# Mutational notes on a nanobody against a HypC-family hydrogenase chaperone

## The starting design and how it sits

The target is an archaeal member of the HypC/HybG/HupF family of hydrogenase formation chaperones, small proteins that help assemble the metal centre of [NiFe] hydrogenases. The sequence used may be one domain of the full protein.

Target sequence: MCLAIPGKIVEIEGEKAVVDYGSEKREARLLNPEIKKGDYVVVQNKLILQAVPEKEAMESIKLWREALANED

The binder is a nanobody of 124 residues. Both chains are numbered sequentially from their first residue.

Starting nanobody sequence: QVQLQESGGGLVQAGGSLRLSCAASGRTSSLNAMGWFRQAPGKEREFVAAVDLILLSTYYADSVKGRFTISRDNAKNTVFLQMNSLKPEDTAVYYCAGESGGNVLDDPSYASYWGKGTQVTVSS

Backbone model:
Amino acid sequence: MCLAIPGKIVEIEGEKAVVDYGSEKREARLLNPEIKKGDYVVVQNKLILQAVPEKEAMESIKLWREALANED
Amino acid sequence: QVQLQESGGGLVQAGGSLRLSCAASGRTSSLNAMGWFRQAPGKEREFVAAVDLILLSTYYADSVKGRFTISRDNAKNTVFLQMNSLKPEDTAVYYCAGESGGNVLDDPSYASYWGKGTQVTVSS
């Protein structure tokens, strides 16, 4: 099952946003004006699709970090 | 509520090092980020460094990048600011800050909590 890991928007300039995933930051296109700096989002093909509620994003990020630590 | 307590400030010669600590207590699980700001006399409080407590990413003001390192003690809700290669222009009161409002702790207006500050003085 492919689960998109949410990232946090740390910068917005026009239709471009920088999304922080912890270990790296990636640029993505932001077309939804309701999404703002600080929001957690899901990105596909460099397009921001939707915001994820903070609590759900935090749980996903914690699970992902635990999975990576076990694979080391 | 969250309380923040800084320590480690002092007087140091240019080129020297200092390590600041900030201990968080209270409802620390509500914090999304912790970081450091500084204020020199006659100037506005400015961003220095922060760590995102969820993503574990770090970020720095350009003026300190490469010289300052922020780190965290997982066991004690404590963040540290290691300051190397200090310059006289680093002289300021350094404030610990915490953020719990779902934004990015890169501007003083986004801080939810502040410490009382610790003086750092760098002599030439």

All structures and rankings in this note were computed, none were measured, and whether any of these designs binds in reality is unknown.

In the starting model, the nanobody's second and third binding loops (CDR2 and CDR3) carried most of the interface. In CDR2, Asp52 formed a salt bridge with target Lys8, and Leu55 lay against target Lys8, Asp20, Tyr21 and Ile61. Ile54 packed against target Met58 and Ile61, and its backbone hydrogen-bonded to target Arg65, which Leu56 also covered. Ser57 hydrogen-bonded to target Asp20 and rested on Gly22. In CDR3, the backbone of Asn103 hydrogen-bonded to target Lys8, Val104 packed on Val10 and Lys37, and Asp106 formed a salt bridge with Lys37. From CDR1, Asn32 reached target Glu54 through a hydrogen bond.

Each candidate below was built on the parent sequence, meaning the best design up to that point. A candidate became the new parent sequence only if it ranked higher.

## Ser57Ala

This single mutation, in CDR2, removed the hydroxyl group that hydrogen-bonded to target Asp20, at a position that also rested on target Gly22. The candidate ranked far lower than the parent sequence. Its model was too uncertain to show what Ala57 touched. The likely reason is that alanine cannot replace the lost hydrogen bond to Asp20.

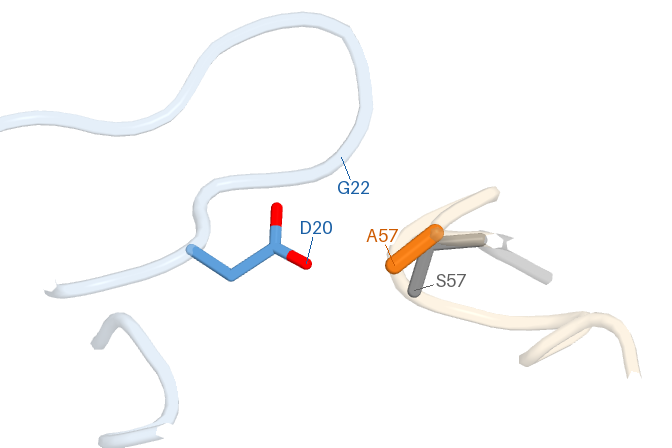
Close-up of Ser57Ala with target Asp20 and Gly22; the old side chain is gray, the new one orange and the target's residues blue. Throughout, dashed lines are the polar contacts of just the one model drawn; the discussion ignores those that don't recur across predictions.

## Gly102Asp

Gly102, in CDR3, made only slight contact with target Gly38 and Glu54. The mutation gave this position an acidic side chain. It was predicted to be very harmful, and no dependable placement of Asp102 emerged. A plausible cause is repulsion, since aspartate and the nearby target Glu54 are both negatively charged.

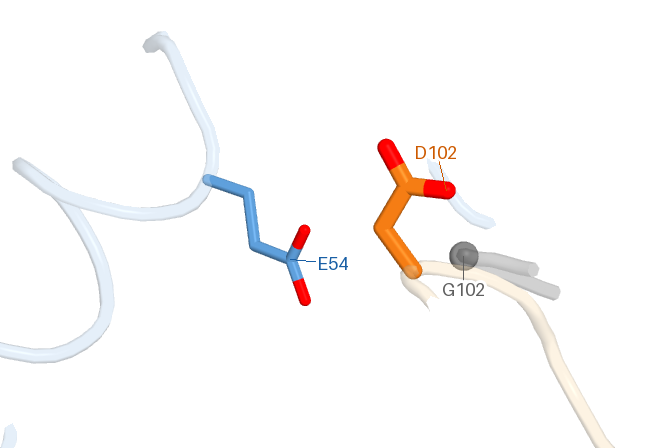
Close-up of Gly102Asp with target Glu54.

## Leu55Ile, Ser57Phe and Tyr110His

Two of these mutations fell in CDR2. Leu55 packed on target Lys8, Asp20, Tyr21 and Ile61, and Ser57 held its hydrogen bond to Asp20. The third replaced Tyr110, a CDR3 residue with no steady target contact. By the score, the candidate was far inferior to the parent sequence, and its contacts could not be read with confidence. Phenylalanine is bulky and cannot hydrogen-bond through its side chain, so it probably suited the place beside Asp20 poorly, but the three effects were not separated.

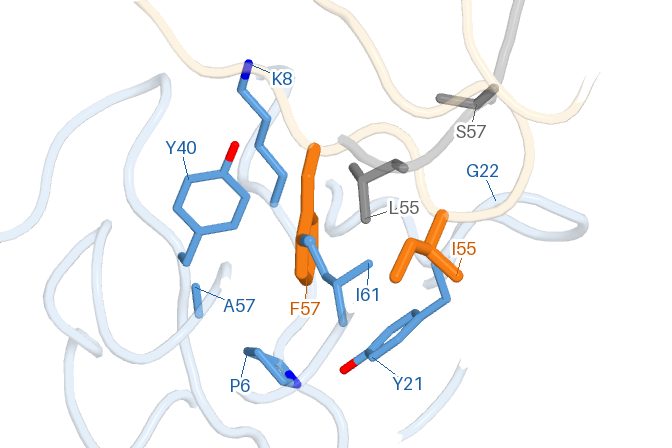
Close-up of Leu55Ile and Ser57Phe with target Pro6, Lys8, Tyr21, Gly22, Tyr40, Ala57 and Ile61.

## Leu55Lys, Leu56Phe and Ser57Arg

Here three neighbouring CDR2 residues changed together: Leu55, with its broad packing around target Lys8 and Ile61; Leu56, which covered target Arg65; and Ser57, bonded to target Asp20. A large predicted loss followed, with no trustworthy new contacts. Lysine at position 55 would place a positive charge near target Lys8, which may have contributed. The candidate cannot show how much each mutation mattered.

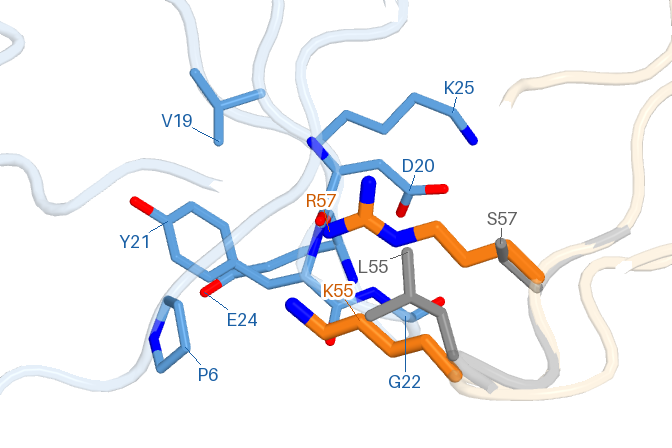
Close-up of Leu55Lys and Ser57Arg, laid onto the earlier design's pose, with target Pro6, Val19, Asp20, Tyr21, Gly22, Glu24 and Lys25.

## Asn32Ala, Ile54Val and Gly102Ser

This candidate touched all three loops. Asn32 hydrogen-bonded to target Glu54, Ile54 packed on target Met58 and Ile61 while its backbone bonded to Arg65, and Gly102 made only light contact. Together the mutations were predicted to be harmless: the candidate ranked level with the parent sequence, which was kept.

Ala32 made only a faint contact with target Met58, while Val54 retained all of the contacts of Ile54. Ser102 gained the most. Its backbone hydrogen-bonded to target Lys8 and Glu54, its side chain bonded to the backbone of Gly38, and it packed on Tyr40 and Glu54. Asn103, however, lost its backbone bond to Lys8. The new serine contacts may have offset the losses.

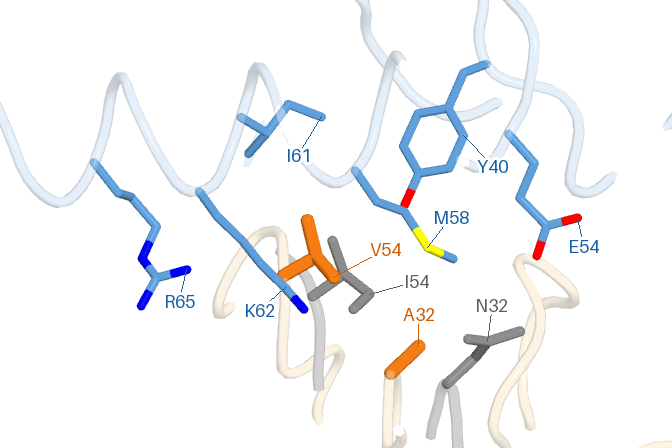
Close-up of Ile54Val and Asn32Ala with target Tyr40, Glu54, Met58, Ile61, Lys62 and Arg65.

## Ser57Tyr, Gly102Tyr and Asn103Leu

Ser57 again gave up its place beside target Asp20 and Gly22, this time to tyrosine. In CDR3, Gly102 also became tyrosine, and Asn103, whose backbone bonded to target Lys8, became leucine. The candidate ranked far lower, without a reliable binding pose. Two large aromatic side chains replacing two of the smallest residues may have been hard to fit, although the mixture does not show which one mattered.

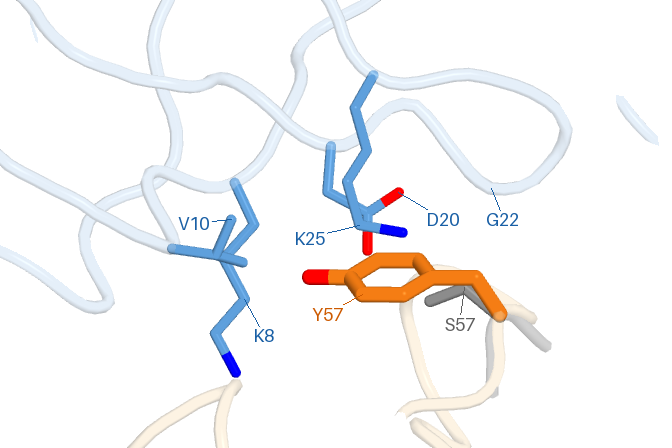
Close-up of Ser57Tyr, laid onto the earlier design's pose, with target Lys8, Val10, Asp20, Gly22 and Lys25.

## Leu56Trp, Thr58Leu and Val104Tyr

Leu56 covered target Arg65, Thr58 made slight contact with target Lys25, and Val104, in CDR3, packed on target Val10 and Lys37. Replacing all three was predicted to diminish binding severely. The model settled on no clear arrangement. Added bulk at positions 56 and 104 is one possible explanation, but this candidate alone does not separate them.

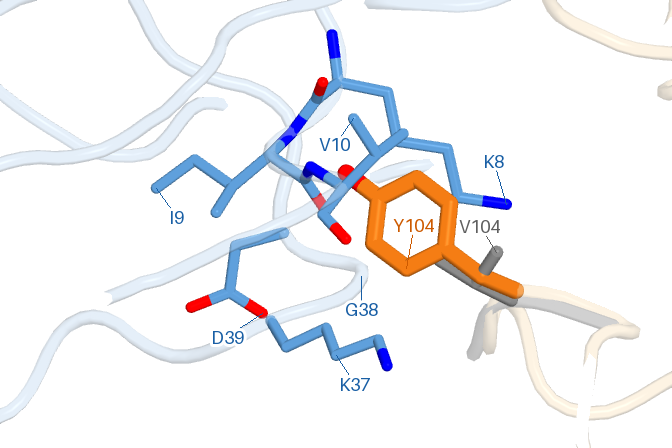
Close-up of Val104Tyr, laid onto the earlier design's pose, with target Lys8, Ile9, Val10, Lys37, Gly38 and Asp39.

## Asn32Gln, Ser57Arg and Val104Thr

The mutations altered the hydrogen bond from Asn32 to target Glu54, the bond from Ser57 to target Asp20, and the packing of Val104 on target Val10 and Lys37. By the score, the result was far inferior. None of the new side chains could be placed with confidence. Arginine's size may have been a problem at position 57, where its positive charge near Asp20 brought no evident benefit, but the other two mutations may share the blame.

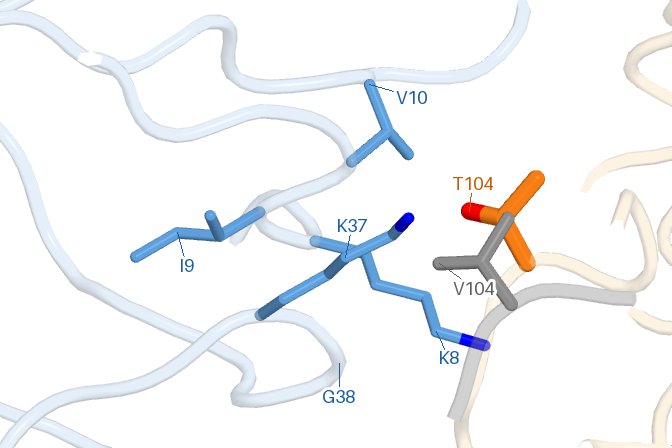
Close-up of Val104Thr, laid onto the earlier design's pose, with target Lys8, Ile9, Val10, Lys37 and Gly38.

## Asn103Asp, Asp106Thr and Tyr110Asp

All three mutations lay in CDR3. The backbone of Asn103 bonded to target Lys8, Asp106 formed a salt bridge with target Lys37, and Tyr110 had no steady contact. The candidate ranked lower, a plain loss rather than a drastic one. Its pose was again uncertain. Uncharged threonine cannot form a salt bridge with Lys37, which could account for some of the loss, though the mutations were not tested apart.

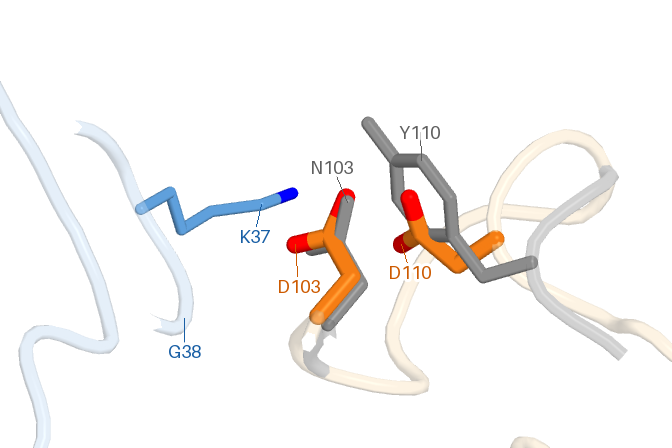
Close-up of Asn103Asp and Tyr110Asp with target Lys37 and Gly38.

## Asn32Pro

This mutation stood alone in CDR1, replacing the residue that hydrogen-bonded to target Glu54. It was predicted to be harmful, to a plain degree, and gave no pose that could be trusted. Losing the hydrogen bond is a weak explanation, because alanine had been tolerated here within a mixture. Proline's rigid backbone, which may have disturbed the loop, is a likelier one.

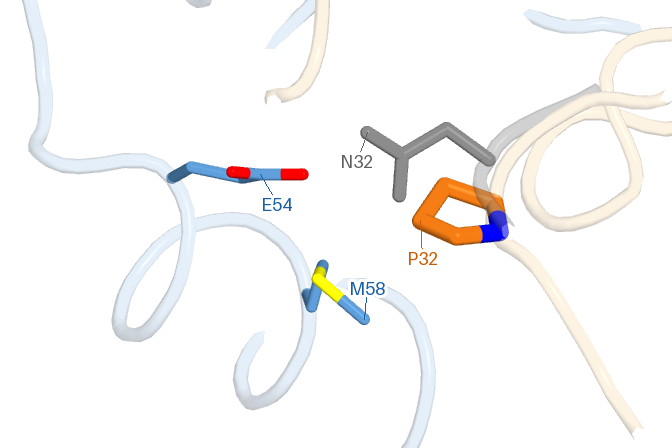
Close-up of Asn32Pro with target Glu54 and Met58.

## Leu55Lys, Ser57His and Asn103Lys

Leu55 was exchanged for lysine once more, losing a greasy side chain that packed on target Lys8, Asp20, Tyr21 and Ile61. Ser57, bonded to target Asp20, became histidine, and Asn103, whose backbone bonded to Lys8, became lysine. A large predicted loss resulted, with no dependable contacts to describe. Two added positive charges near target Lys8 may have been unfavourable, but the histidine could equally have done the damage.

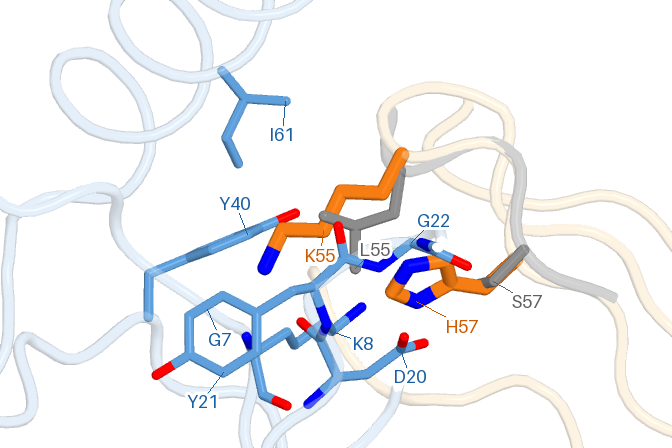
Close-up of Leu55Lys and Ser57His, laid onto the earlier design's pose, with target Gly7, Lys8, Asp20, Tyr21, Gly22, Ser23, Tyr40 and Ile61.

## Asn32Lys, Ile54Val and Leu55Val

Asn32 was the partner of target Glu54. Ile54 packed on target Met58 and Ile61 and bonded to Arg65 through its backbone, while Leu55 packed next to it on target Lys8, Asp20, Tyr21 and Ile61. The candidate ranked far lower, and the modelled pose was unreliable. Ile54Val had been harmless in an earlier mixture, so the shorter valine at position 55, with less surface to offer, is a reasonable suspect, though not an isolated one.

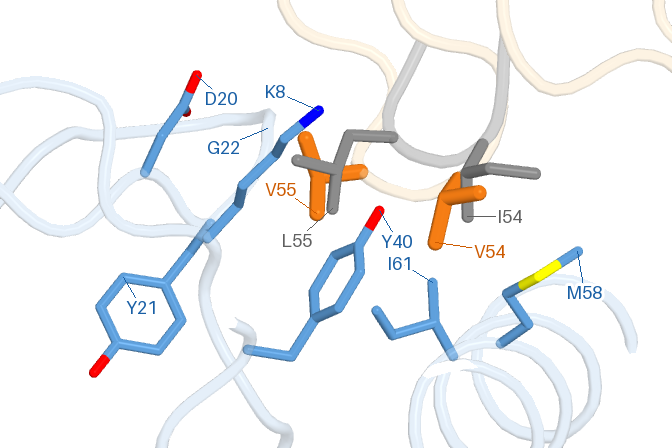
Close-up of Leu55Val and Ile54Val with target Lys8, Asp20, Tyr21, Gly22, Tyr40, Met58 and Ile61.

## Leu56Ser

A single CDR2 mutation replaced the leucine that lay against target Arg65 with a small polar residue. It was plainly inferior by the score, and the position of Ser56 could not be established. Serine has too little side chain to cover Arg65 as leucine did, which probably explains the loss.

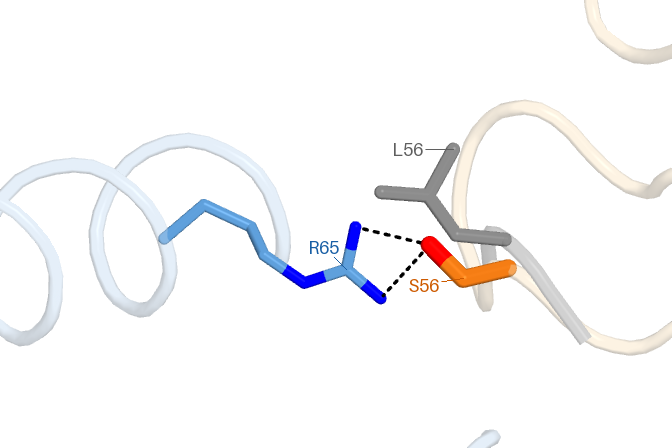
Close-up of Leu56Ser with target Arg65.

## Asn32Lys, Leu55Met and Asn103Arg

Before the change, Asn32 hydrogen-bonded to target Glu54, Leu55 packed on target Lys8, Asp20, Tyr21 and Ile61, and the backbone of Asn103 bonded to Lys8. This candidate ranked higher, a plain predicted gain, and all three mutations passed into the new parent sequence.

Lys32 formed a salt bridge with target Glu54 and packed on it. Met55 kept all of leucine's packing, and its backbone added a hydrogen bond to target Arg65. Arg103 kept the backbone bond to Lys8. One less favourable feature appeared, as Asp52 now sat close to the like-charged target Asp20. The opposite charges of Lys32 and Glu54 probably helped, but the share of each mutation is unknown.

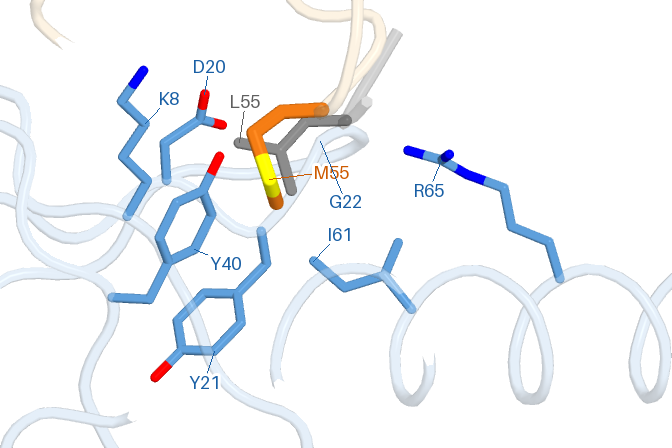
Close-up of Leu55Met with target Lys8, Asp20, Tyr21, Gly22, Tyr40, Ile61 and Arg65.

## Ile54Glu, Ser57Asn and Gly102Asp

In the new parent sequence, Ile54 packed on target Met58 and bonded to Arg65 through its backbone. Ser57 still held target Asp20, and Gly102 lightly touched target Lys8, Gly38 and Glu54. The three mutations together were predicted to diminish binding greatly, and no firm contacts could be assigned. Gly102Asp had already been very harmful alone, so its negative charge near target Glu54 probably weighed here too.

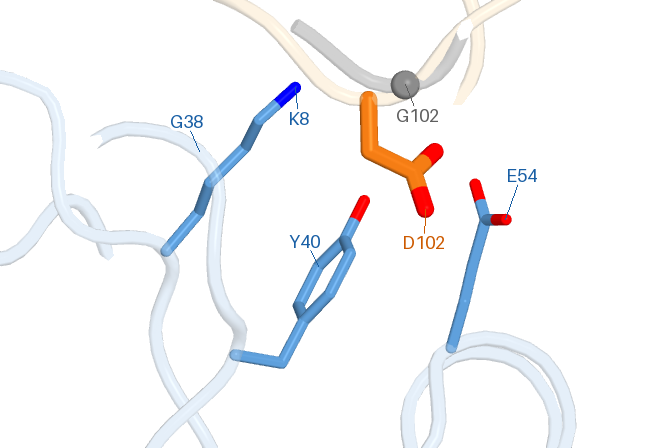
Close-up of Gly102Asp, laid onto the earlier design's pose, with target Lys8, Gly38, Tyr40 and Glu54.

## Val104Tyr

Val104, packed on target Val10 and Lys37, was replaced by tyrosine with nothing else changed. The candidate ranked far below the parent sequence, and its pose could not be resolved. Tyrosine is much larger than valine, so it may have lacked room in these surroundings.

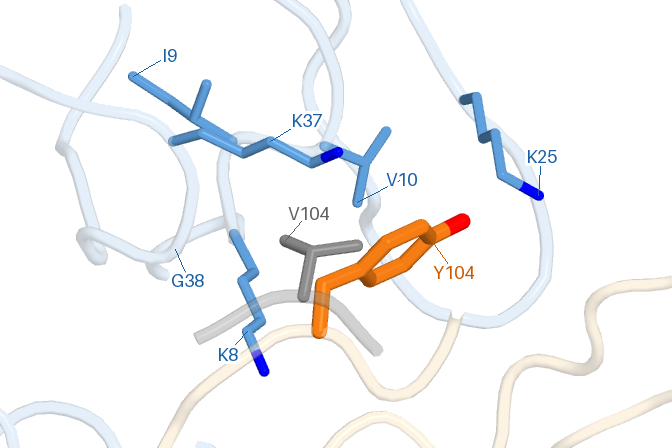
Close-up of Val104Tyr with target Lys8, Ile9, Val10, Lys25, Lys37 and Gly38.

## Ile54Pro, Tyr59Leu and Val104Tyr

Tyrosine at position 104 was now combined with two CDR2 mutations. Ile54 packed on target Met58 and bonded to Arg65 through its backbone, Tyr59 had no steady target contact, and Val104 packed on target Val10 and Lys37. The combination was superior by the score, a plain gain, and became the parent sequence.

Pro54 kept both of isoleucine's contacts, and Leu59 packed on target Val10. Tyr104 packed on target Lys8, Ile9, Val10, Asp20 and Lys37, while its side chain hydrogen-bonded to Asp20 and to the backbone of Lys8. Gly102 gained a backbone bond to Lys8. In exchange, Arg103 lost its own backbone bond to Lys8, and Lys32 no longer packed on Glu54. Leucine is smaller than tyrosine, so Tyr59Leu may have made room for Tyr104, but the role of Pro54 was not separated.

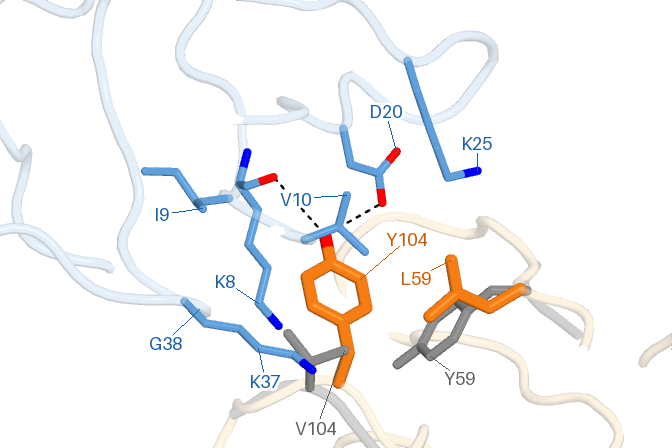
Close-up of Val104Tyr and Tyr59Leu with target Lys8, Ile9, Val10, Asp20, Lys25, Lys37 and Gly38.

## Tyr110Asp

Tyr110, late in CDR3, made only marginal contact with target Lys37. Replacing it with aspartate was predicted to boost binding plainly, and the mutation was carried forward. Asp110 made no steady contact with the target, so the contacts do not explain the gain. A longer-range attraction between its negative charge and Lys37 is possible but unproven.

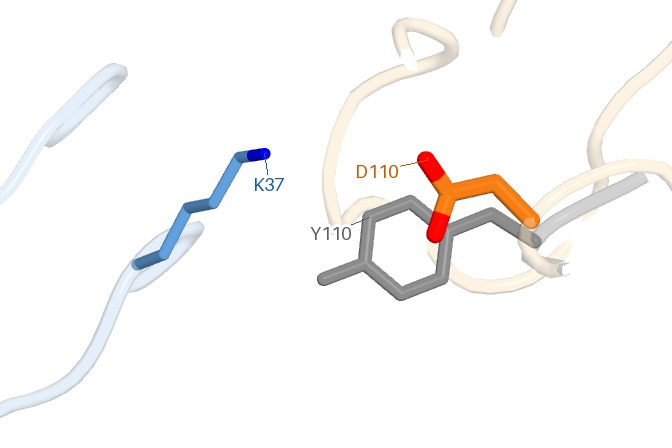
Close-up of Tyr110Asp with target Lys37.

## The overall best design

The last candidate was the best overall, and it ranked far higher than the starting design. It carried Asn32Lys, Ile54Pro, Leu55Met, Tyr59Leu, Asn103Arg, Val104Tyr and Tyr110Asp.

Final nanobody sequence: QVQLQESGGGLVQAGGSLRLSCAASGRTSSLKAMGWFRQAPGKEREFVAAVDLPMLSTLYADSVKGRFTISRDNAKNTVFLQMNSLKPEDTAVYYCAGESGGRYLDDPSDASYWGKGTQVTVSS

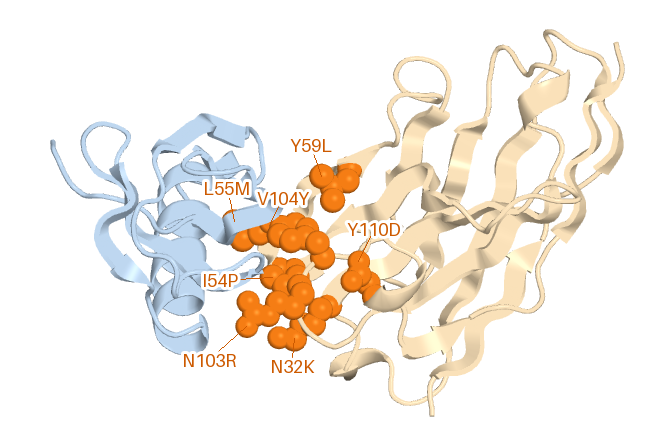
The whole final complex, with the target in pale blue, the binder in pale orange and the side chains that differ from the start as orange spheres.

## What this target wants from a binder

The predictions favored a CDR2 that combined greasy packing with a few exact polar contacts. Position 57 was the strictest. Serine bonded to target Asp20, alanine alone was very harmful, and every larger replacement appeared in a candidate that fell far behind. Position 55 favored a long, flexible, greasy side chain: leucine and methionine served, whereas isoleucine, valine and lysine occurred only in failing mixtures. Position 56 favored leucine over target Arg65, since serine alone was harmful. Position 54 accepted isoleucine, valine or proline, all of which kept the backbone bond to Arg65. Asp52, never varied, paired with target Lys8 throughout.

In CDR1, lysine at position 32 suited the acidic target Glu54, though its benefit was seen only in company, and proline is best avoided. In CDR3, position 102 favored a small, uncharged residue, and aspartate there should be avoided. Tyrosine at position 104 offered rich contacts around target Lys8, Val10 and Asp20, but it succeeded only alongside Pro54 and Leu59 and failed badly without them. In the final model, Arg103 formed a salt bridge with target Asp39 and Asp106 held target Lys37. Both charges look worth keeping, although neither was tested alone. Aspartate at position 110 helped the latest parent sequence for reasons the contacts leave open.